The target, a cyclase from Candidatus Aerophobetes bacterium Ae_b3b: MTRIEDSVDINVAPEKVSQYLWNASNLPNHLPISDIEMLEESKEVVKFRHKITAAGRTMNVVCEMRQPELNRKIAFKTVEGMRVEGTWLLEPTKKGTKLTAVIEYTPPGWIFGPILDKLKIKKEMGRMYTESLQKLKKTLEWKIARSLKE

The starting binder, a nanobody: QVQLQESGGGLVQPGGSLRLSCAASGFKFSNYPMSWVRQAPGEGREWVSGISALGSFTDYADSVKGRFTIARDNVKNTLYLLMDSLKSDDTAVYYCAKSDFFIGDLRSSDFDSWGQGTQVTVSS

Here is the predicted structure of the unmutated complex.
């Protein structure tokens, strides 16, 4: 599996960051995925289906999220479709949270061709998750700032 | 584009019953936990009840437990609150509410969308 790691500082408490990330319906707001369909839910695990588009092809993926450490670690993995595993690590800071995304993935064989190779896919995945973390920061900081004014 | 429209409120005597409905559109209703929140005159908003996205679990404020029942129909995109044994303290505007900040704990107070509300008046 190929590994990506990136971090962002968010001026929001870890509990609120965790609460936002645990809600699978928020994923399209910061990741290029769509069509969330909840399949299973409990306080410990959620399972959902979604679509992702890569190299002009749309795939159905089933994903599972767990919290091995409440408000500190959220683990996610695909159980059907493209192989992706990852962890969001939430470290409390003086101003809020340092959020780290650690992602491991195996591109499907059909994605490779004359234009796309393993290095180019890693670069694109890295860009996607860096953008995702920045969108997440902006969204969360905006939502909390609005909540305080109301 | 999120739209929540409450209905079913009215005037009722103590001990009476009401069934509230909330029609949801503009989002995938079945993907979100939902709540009922109420606001009595001159008071802040109070969380009343919540239900998970698939209806797998529910929770209630202590003040309504045993008297109110929350339900959802994910085919009709409708949230319900069945209120029994109503008391004067239940008089309020009732809101259907959606939150992005929801982690297994249905008691979230950070709602980002709600409707115009429906008035419930319990008077002797």
């Amino acid at each position: 599996m190929t590994r990506i790691e990136d971090s962002v500082d968010i001026n929001v408490a870890p509990e609120k960051v965790s609460q936002y990330l645990w809600n699978a319906s928020n994923l399209p707001n910061h990741l290029p995925i769509s069509d969330i369909e909840m399949l299973e839910e409990s306080k410990e695990v959620v399972k959902f289906r979604h679509k992702i588009t890569a190299a002009g092809r749309t795939m159905n993926v089933v994903c599972e999220m767990r919290q091995p450490e409440l408000n500190r670690k959220i683990a996610f993995k695909t159980v059907e479709g493209m192989r992706v595993e990852g962890t969001w690590l939430l470290e409390p800071t003086k101003k809020g949270t340092k959020l780290t995304a650690v992602i491991e993935y195996t591109p499907p064989g059909w994605i490779f061709g004359p234009i796309l190779d393993k290095l180019k896919i890693k670069k694109e995945m890295g860009r996607m998750y860096t953008e995702s973390l920045q969108k997440l920061k902006k969204t969360l900081e905006w939502k909390i700032a609005r909540s305080l004014k109301e | 584009q999120v739209q929540l429209q409450e209905s079913g409120g009215g005037l009722v005597q103590p001990g009476g019953s009401l069934r509230l409905s909330c029609a949801a559109s503009g989002f995938k209703f079945s993907n979100y936990p939902m709540s009922w929140v109420r606001q009595a005159p001159g008071e802040g908003r109070e969380w009343v009840s919540g239900i998970s996205a698939l209806g797998s679990f529910t929770d209630y404020a202590d003040s309504v437990k045993g008297r109110f029942t929350i339900a959802r129909d994910n085919v009709k995109n409708t949230l319900y609150l069945l209120m029994d044994s109503l008391k004067s303290d239940d008089t309020a505007v009732y809101y259907c509410a959606k939150s992005d900040f929801f982690i297994g704990d249905l008691r979230s107070s950070d709602f980002d969308s709600w409707g115009q509300g429906t008035q419930v008046t319990v008077s002797s």

The site has two main parts. The binder's CDR2 loop gathers around Glu41 on a target strand, while CDR3 lies against helices bearing target Lys16, Gln19, Tyr20 and Lys143. CDR1 adds contacts around target Ser25. Residues are numbered sequentially along each chain, without an antibody scheme. All structures and effects on binding here are a prediction model's presumably reasonable guesses, and none is measured.

Binder Ser56, in CDR2, hydrogen-bonds to target Glu41 through both backbone and side chain. Does the S56R variant bind less or more avidly than the start? About equally, by prediction. Arg56 bonds to the backbone of target Leu39 instead, perhaps an even trade. The start remains our working design.

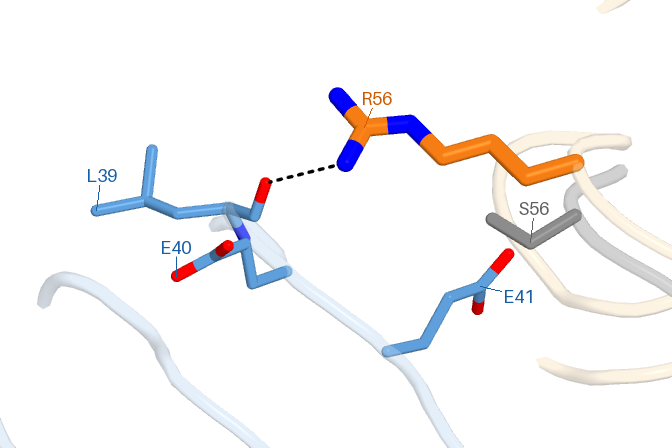
S56R beside target Leu39, Glu40 and Glu41, with the old side chain gray, the new one orange and target residues blue. The close-ups each come from a single predicted structure, whose polar contacts are dashed; only those that persist from model to model count as bonds in the text.

In CDR3, Phe102 only grazes the target, and Asp110 forms a salt bridge with target Lys16. What is your verdict on F102Y with D110E: help, hindrance or neither? A predicted help, and both are carried forward. Tyr102 rests against target Gln19 and Trp22 and bonds backbone to backbone with Gln19, while the longer Glu110 keeps the bridge and adds packing. Either could explain the gain.

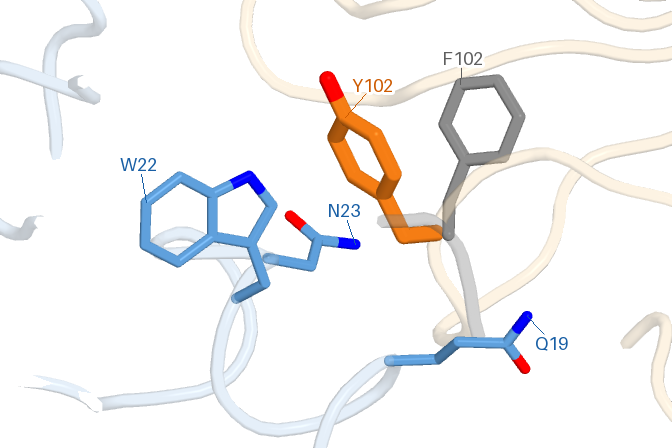
F102Y beside target Gln19, Trp22 and Asn23.

Binder Asp100 pairs with target Lys143, touches Tyr20, and bonds through its backbone to Asn23 and Asn26. What is D100Y likely to do to binding? The model expects it to diminish, so Asp100 stays. Tyr100 makes only glancing contact, and binder Phe101 leaves target Leu140. A neutral ring probably cannot replace the charge pair.

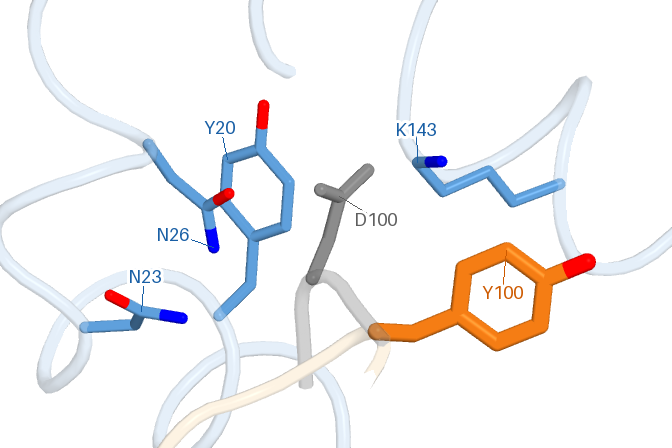
D100Y among target Tyr20, Asn23, Asn26 and Lys143.

Binder Phe57 covers target Glu41, Ser42 and Lys43, binder Ser109 touches target Ser147 and Glu150, and binder Asp105 has no lasting partner. Do F57L, D105G and S109G together make binding less or more avid? Predicted binding is about equal, and none is kept. Leu57 still meets target Ser42 and Lys43, Gly105 stays free, and the Gly109 backbone bonds to target Arg146 and Glu150. Gains and losses may cancel.

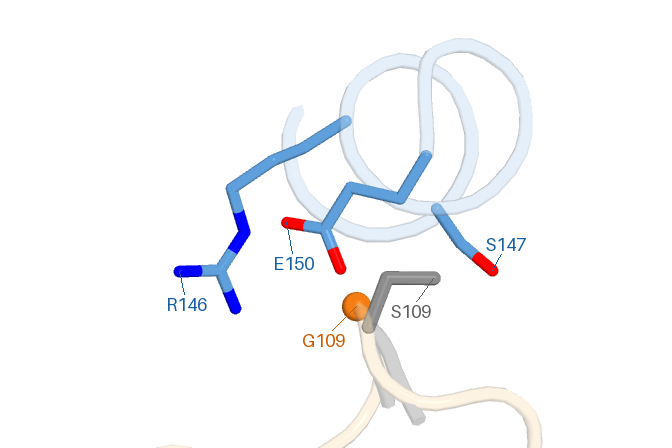
S109G beside target Arg146, Ser147 and Glu150.

Binder Tyr102 lies against target Gln19 and Trp22. Would you call Y102R a help, a hindrance or neither? A hindrance in the model, so tyrosine stays. Arg102 finds no stable partner, and binder Phe57, Asp100 and Phe101 each lose a contact. This patch seems to suit a ring better than a flexible, charged chain.

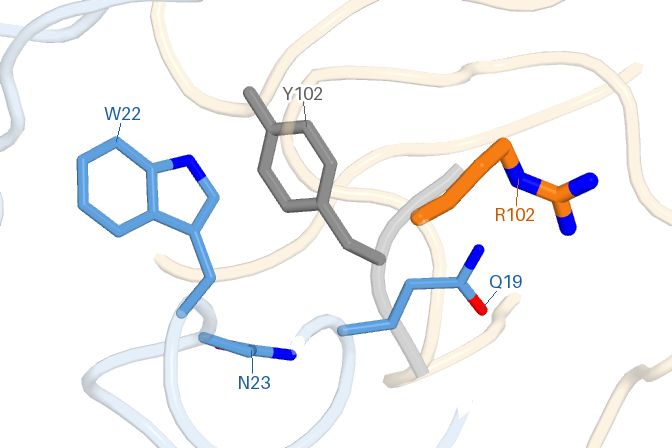
Y102R beside target Gln19, Trp22 and Asn23.

Tyr32 in CDR1 touches target Ser25, while Leu54 in CDR2 nestles against target Met38, Glu40 and Glu41. What are Y32V and L54N likely to do? Predicted binding falls sharply, and both are dropped. The model cannot place the binder reliably. Putting a polar amide against methionine may be costly, but so may losing the ring.

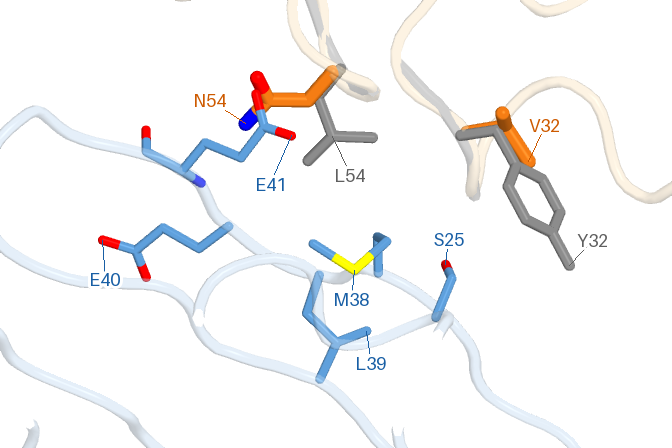
L54N and Y32V, laid onto the earlier design's pose, near target Ser25, Met38 and Glu41.

Ser30 in CDR1 only brushes target Met38. Does the S30W variant bind less or more avidly than the working design? Far less, by prediction, so serine stays. No dependable pose emerges. Tryptophan may be too bulky here, though the old contacts do not explain so large a loss.

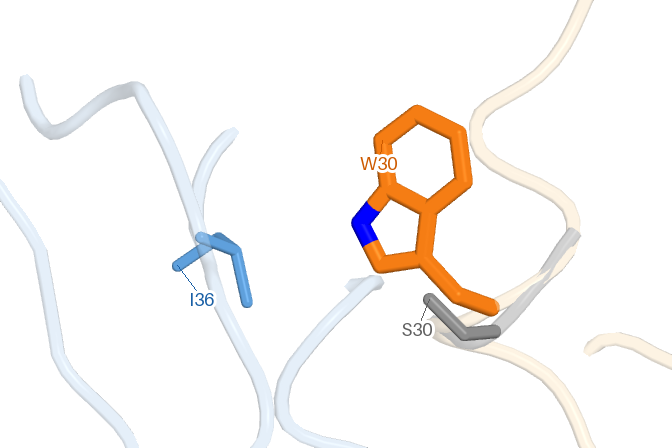
S30W near target Ile36.

Binder Asn31 hydrogen-bonds to target Ser25 and the backbones of Ile36 and Met38, while binder Phe57 covers target Glu41 through Lys43. Your verdict on N31S with F57K? A large predicted hindrance, and neither is kept. The binder's placement becomes uncertain. Serine may be too short for those bonds, or lysine may be repelled by target Lys43.

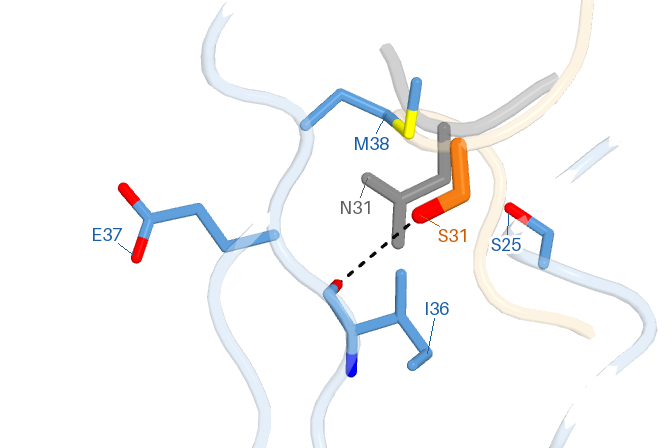
N31S among target Ser25, Ile36, Glu37 and Met38.

Binder Ala53 and Ser56 both hydrogen-bond to target Glu41, while binder Asp105 remains unpartnered. What should A53P, S56G and D105N do to binding? They are predicted to enhance it, and all three join the working design. Gly56 bonds to target Glu41 through its backbone, Pro53 only skims the surface, and Asn105 holds nothing steadily. Proline's rigidity and glycine's freedom may favor a useful turn, but no edit can be credited alone.

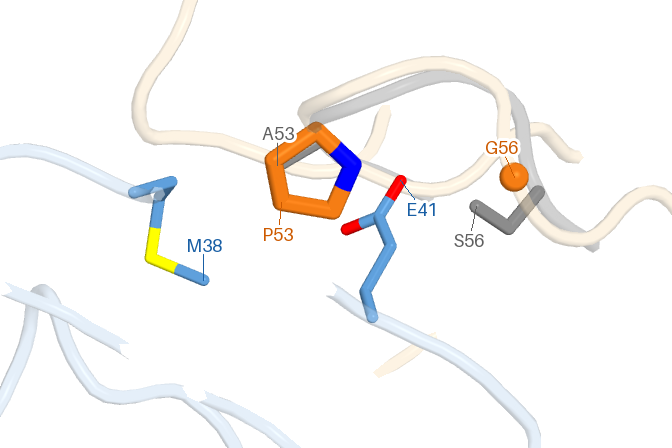
S56G and A53P beside target Met38 and Glu41.

Binder Phe57 now leans only on target Lys43. Is the F57I variant less or more avid? More avid in the model, and it is kept. Ile57 touches both target Ser42 and Lys43. Binder Asn31 also shifts, giving up target Ile36 and bonding to Asn23 by its backbone and Ser25 by its side chain. The smaller, branched residue may let the binder settle differently.

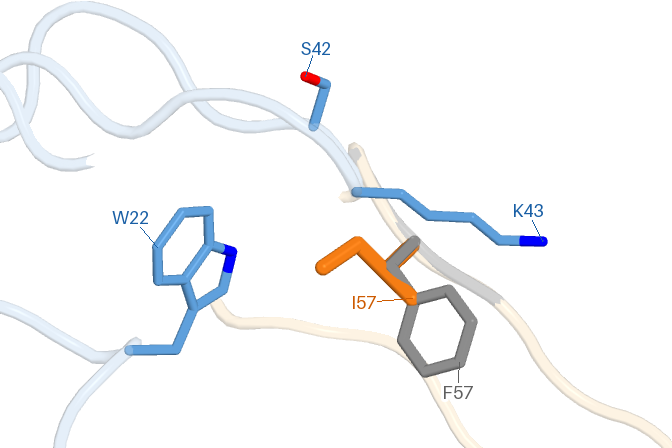
F57I near target Trp22, Ser42 and Lys43, with the old binder laid onto the new pose.

Binder Pro53 now touches target Asn23, binder Gly56 bonds to target Glu41, and Arg107 in CDR3 grazes target Ser147 and Leu148. Do P53A, G56S and R107E help, hinder or neither? They hinder predicted binding and are dropped. Ala53 and Ser56 regain their bonds to target Glu41, Glu107 finds no steady partner, and binder Asn31 returns to its older arrangement. Loop shape may matter more than added bonds, although the charge reversal could also contribute.

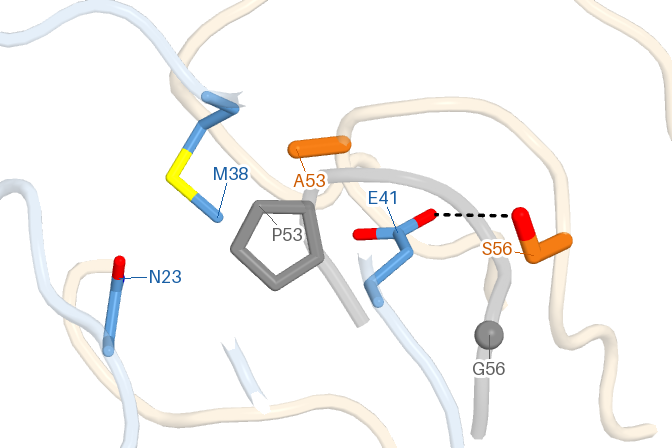
G56S and P53A near target Asn23, Met38 and Glu41.

The binder's Ser52 side chain and Gly55 backbone both hold target Glu41. What are S52R and G55D likely to do? They greatly diminish modelled binding and are discarded. With no trustworthy pose, we can only infer that arginine crowds the loop or that aspartate repels the glutamate.

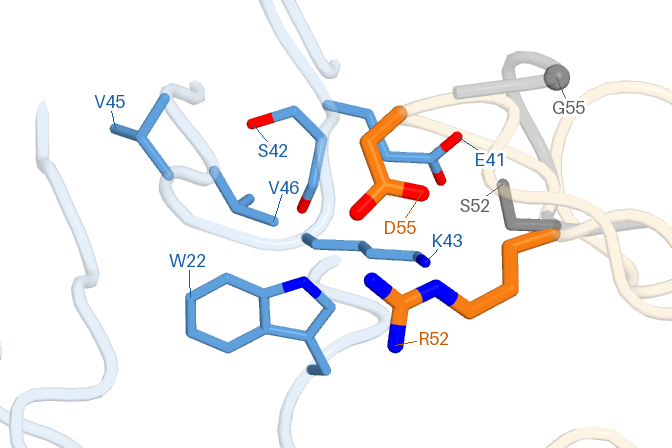
S52R and G55D, laid onto the earlier design's pose, near target Trp22, Glu41, Ser42 and Lys43.

Binder Pro53 rests on target Asn23, and binder Tyr102 on target Gln19. With P53T and Y102L, is binding less or more avid? Far less, as computed, so neither stays. Thr53 bonds to target Glu41, and Leu102 moves to target Trp22 and Asn23. Hydrogen bonds from binder positions 31, 55 and 102 disappear, which may outweigh the new contacts.

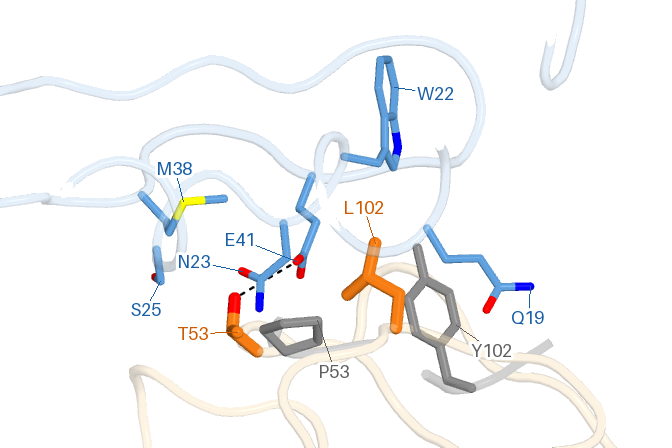
P53T and Y102L among target Gln19, Trp22, Asn23 and Glu41.

The binder's Gly56, Asp100 and Ser109 engage target Glu41, Lys143 and Ser147, respectively. How do you judge G56L with D100T and S109A? A large predicted hindrance, and the working design stands. No convincing pose is found. Losing the salt bridge is a plausible cause, as with D100Y, but the other edits may share the blame.

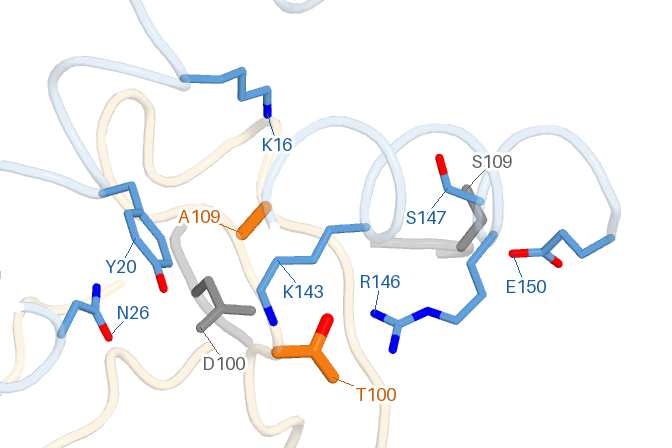
D100T and S109A, laid onto the earlier design's pose, near target Tyr20, Lys143, Ser147 and Glu150.

Phe101 in CDR3 presses against target Lys16 and Gln19. What is F101N likely to do? Expected binding drops steeply, so phenylalanine stays. Asn101 retains only target Gln19, and binder Asn31 slips back to its older bonds. A small amide probably cannot cover the nonpolar stretches of these side chains as a ring does.

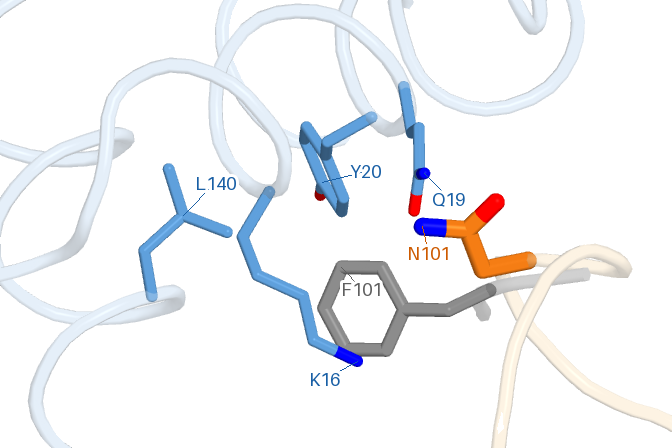
F101N among target Lys16, Gln19, Tyr20 and Leu140.

Phe111 in CDR3 has no lasting contact with the target. Does the F111V variant bind less or more avidly? More avidly, by prediction, and it is adopted. Val111 merely brushes target Arg146, but binder Phe101, Asn105 and Glu110 gain contacts with target Leu140, Lys16 and Ile144, respectively, while some packing elsewhere is lost. The benefit looks indirect, perhaps a resettling of the loop.

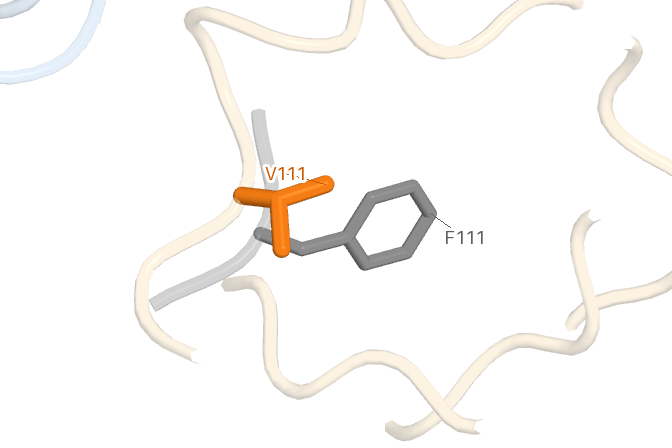
F111V, with no target residue close enough to be drawn.

Binder Ile103 touches target Gln19 and bonds to it through its own backbone. Is I103A a help, a hindrance or neither? Neither, really, in the model, so isoleucine stays. Ala103 keeps the bond, and binder Phe101 and Tyr102 close onto target Gln19, possibly making up for the lost bulk.

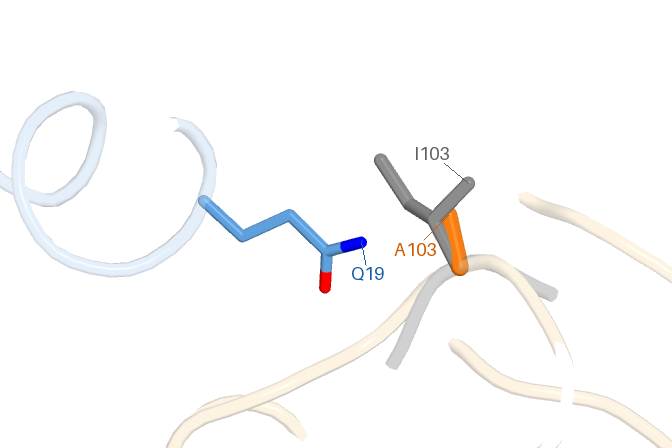
I103A beside target Gln19.

Binder Ser109 now sits lightly against target Lys143, Ile144, Arg146 and Ser147. What is S109L likely to do? It greatly diminishes predicted binding and is dropped. Leu109 makes no steady contact, and binder Asn31 again reverts to its older bonds. Bulk beside this helix may displace the binder.

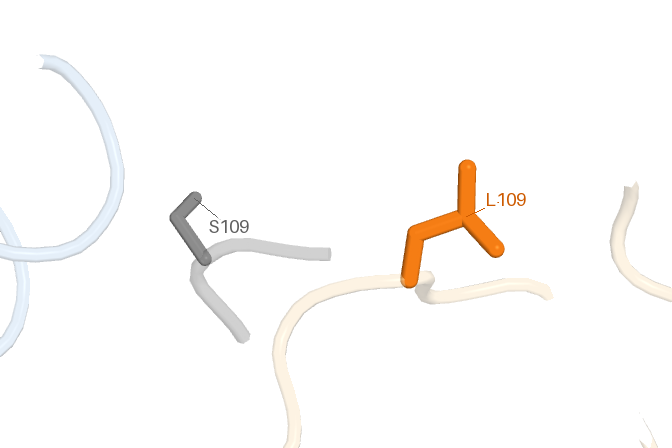
S109L, with the old binder laid onto the new pose and no target residue close enough to be drawn.

The best design overall is: QVQLQESGGGLVQPGGSLRLSCAASGFKFSNYPMSWVRQAPGEGREWVSGISPLGGITDYADSVKGRFTIARDNVKNTLYLLMDSLKSDDTAVYYCAKSDFYIGNLRSSEVDSWGQGTQVTVSS

It carries A53P, S56G, F57I, F102Y, D105N, D110E and F111V. Its predicted binding is far better than the start's, and its interface is modelled with confidence.

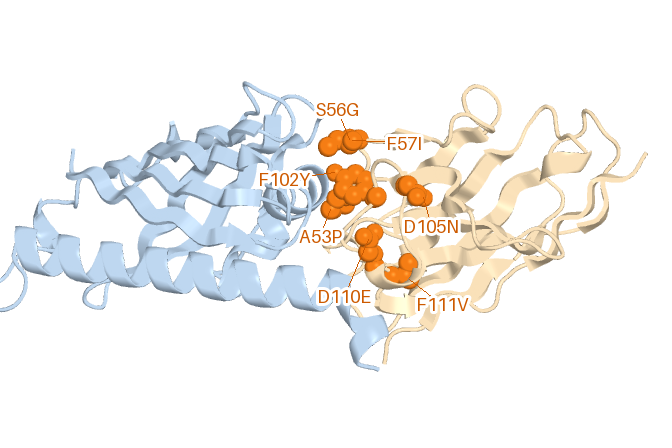
The whole final complex, with the target pale blue, the binder pale orange and side chains that differ from the start as orange spheres.

So what does this target want from a binder? Around target Glu41, the predictions favor a compact CDR2 turn that offers hydrogen bonds from the Ser52 hydroxyl and the backbones of Leu54, Gly55 and Gly56. Pro53 and Gly56 belong to the favored combination, though neither is isolated. Binder Leu54 covers target Met38, and isoleucine at binder position 57 suits target Ser42 and Lys43. In CDR1, polar Asn31 holds target Asn23 and Ser25.

Along the helices, the predictions favor acids at binder positions 100, 110 and 112, facing target Lys143, Lys16 and Arg146. They favor a ring at binder position 101 against target Lys16, Leu140 and Ile144, tyrosine at 102, and valine over phenylalanine at 111. Position 103 keeps its backbone bond to target Gln19 even with a smaller side chain.

They disfavor bulk at binder positions 30 and 109, loss of the acid at 100, and loss of the rings at 101 and 102. More tentatively, since those edits come in pairs, they discourage crowding target Glu41 or placing another negative charge beside it.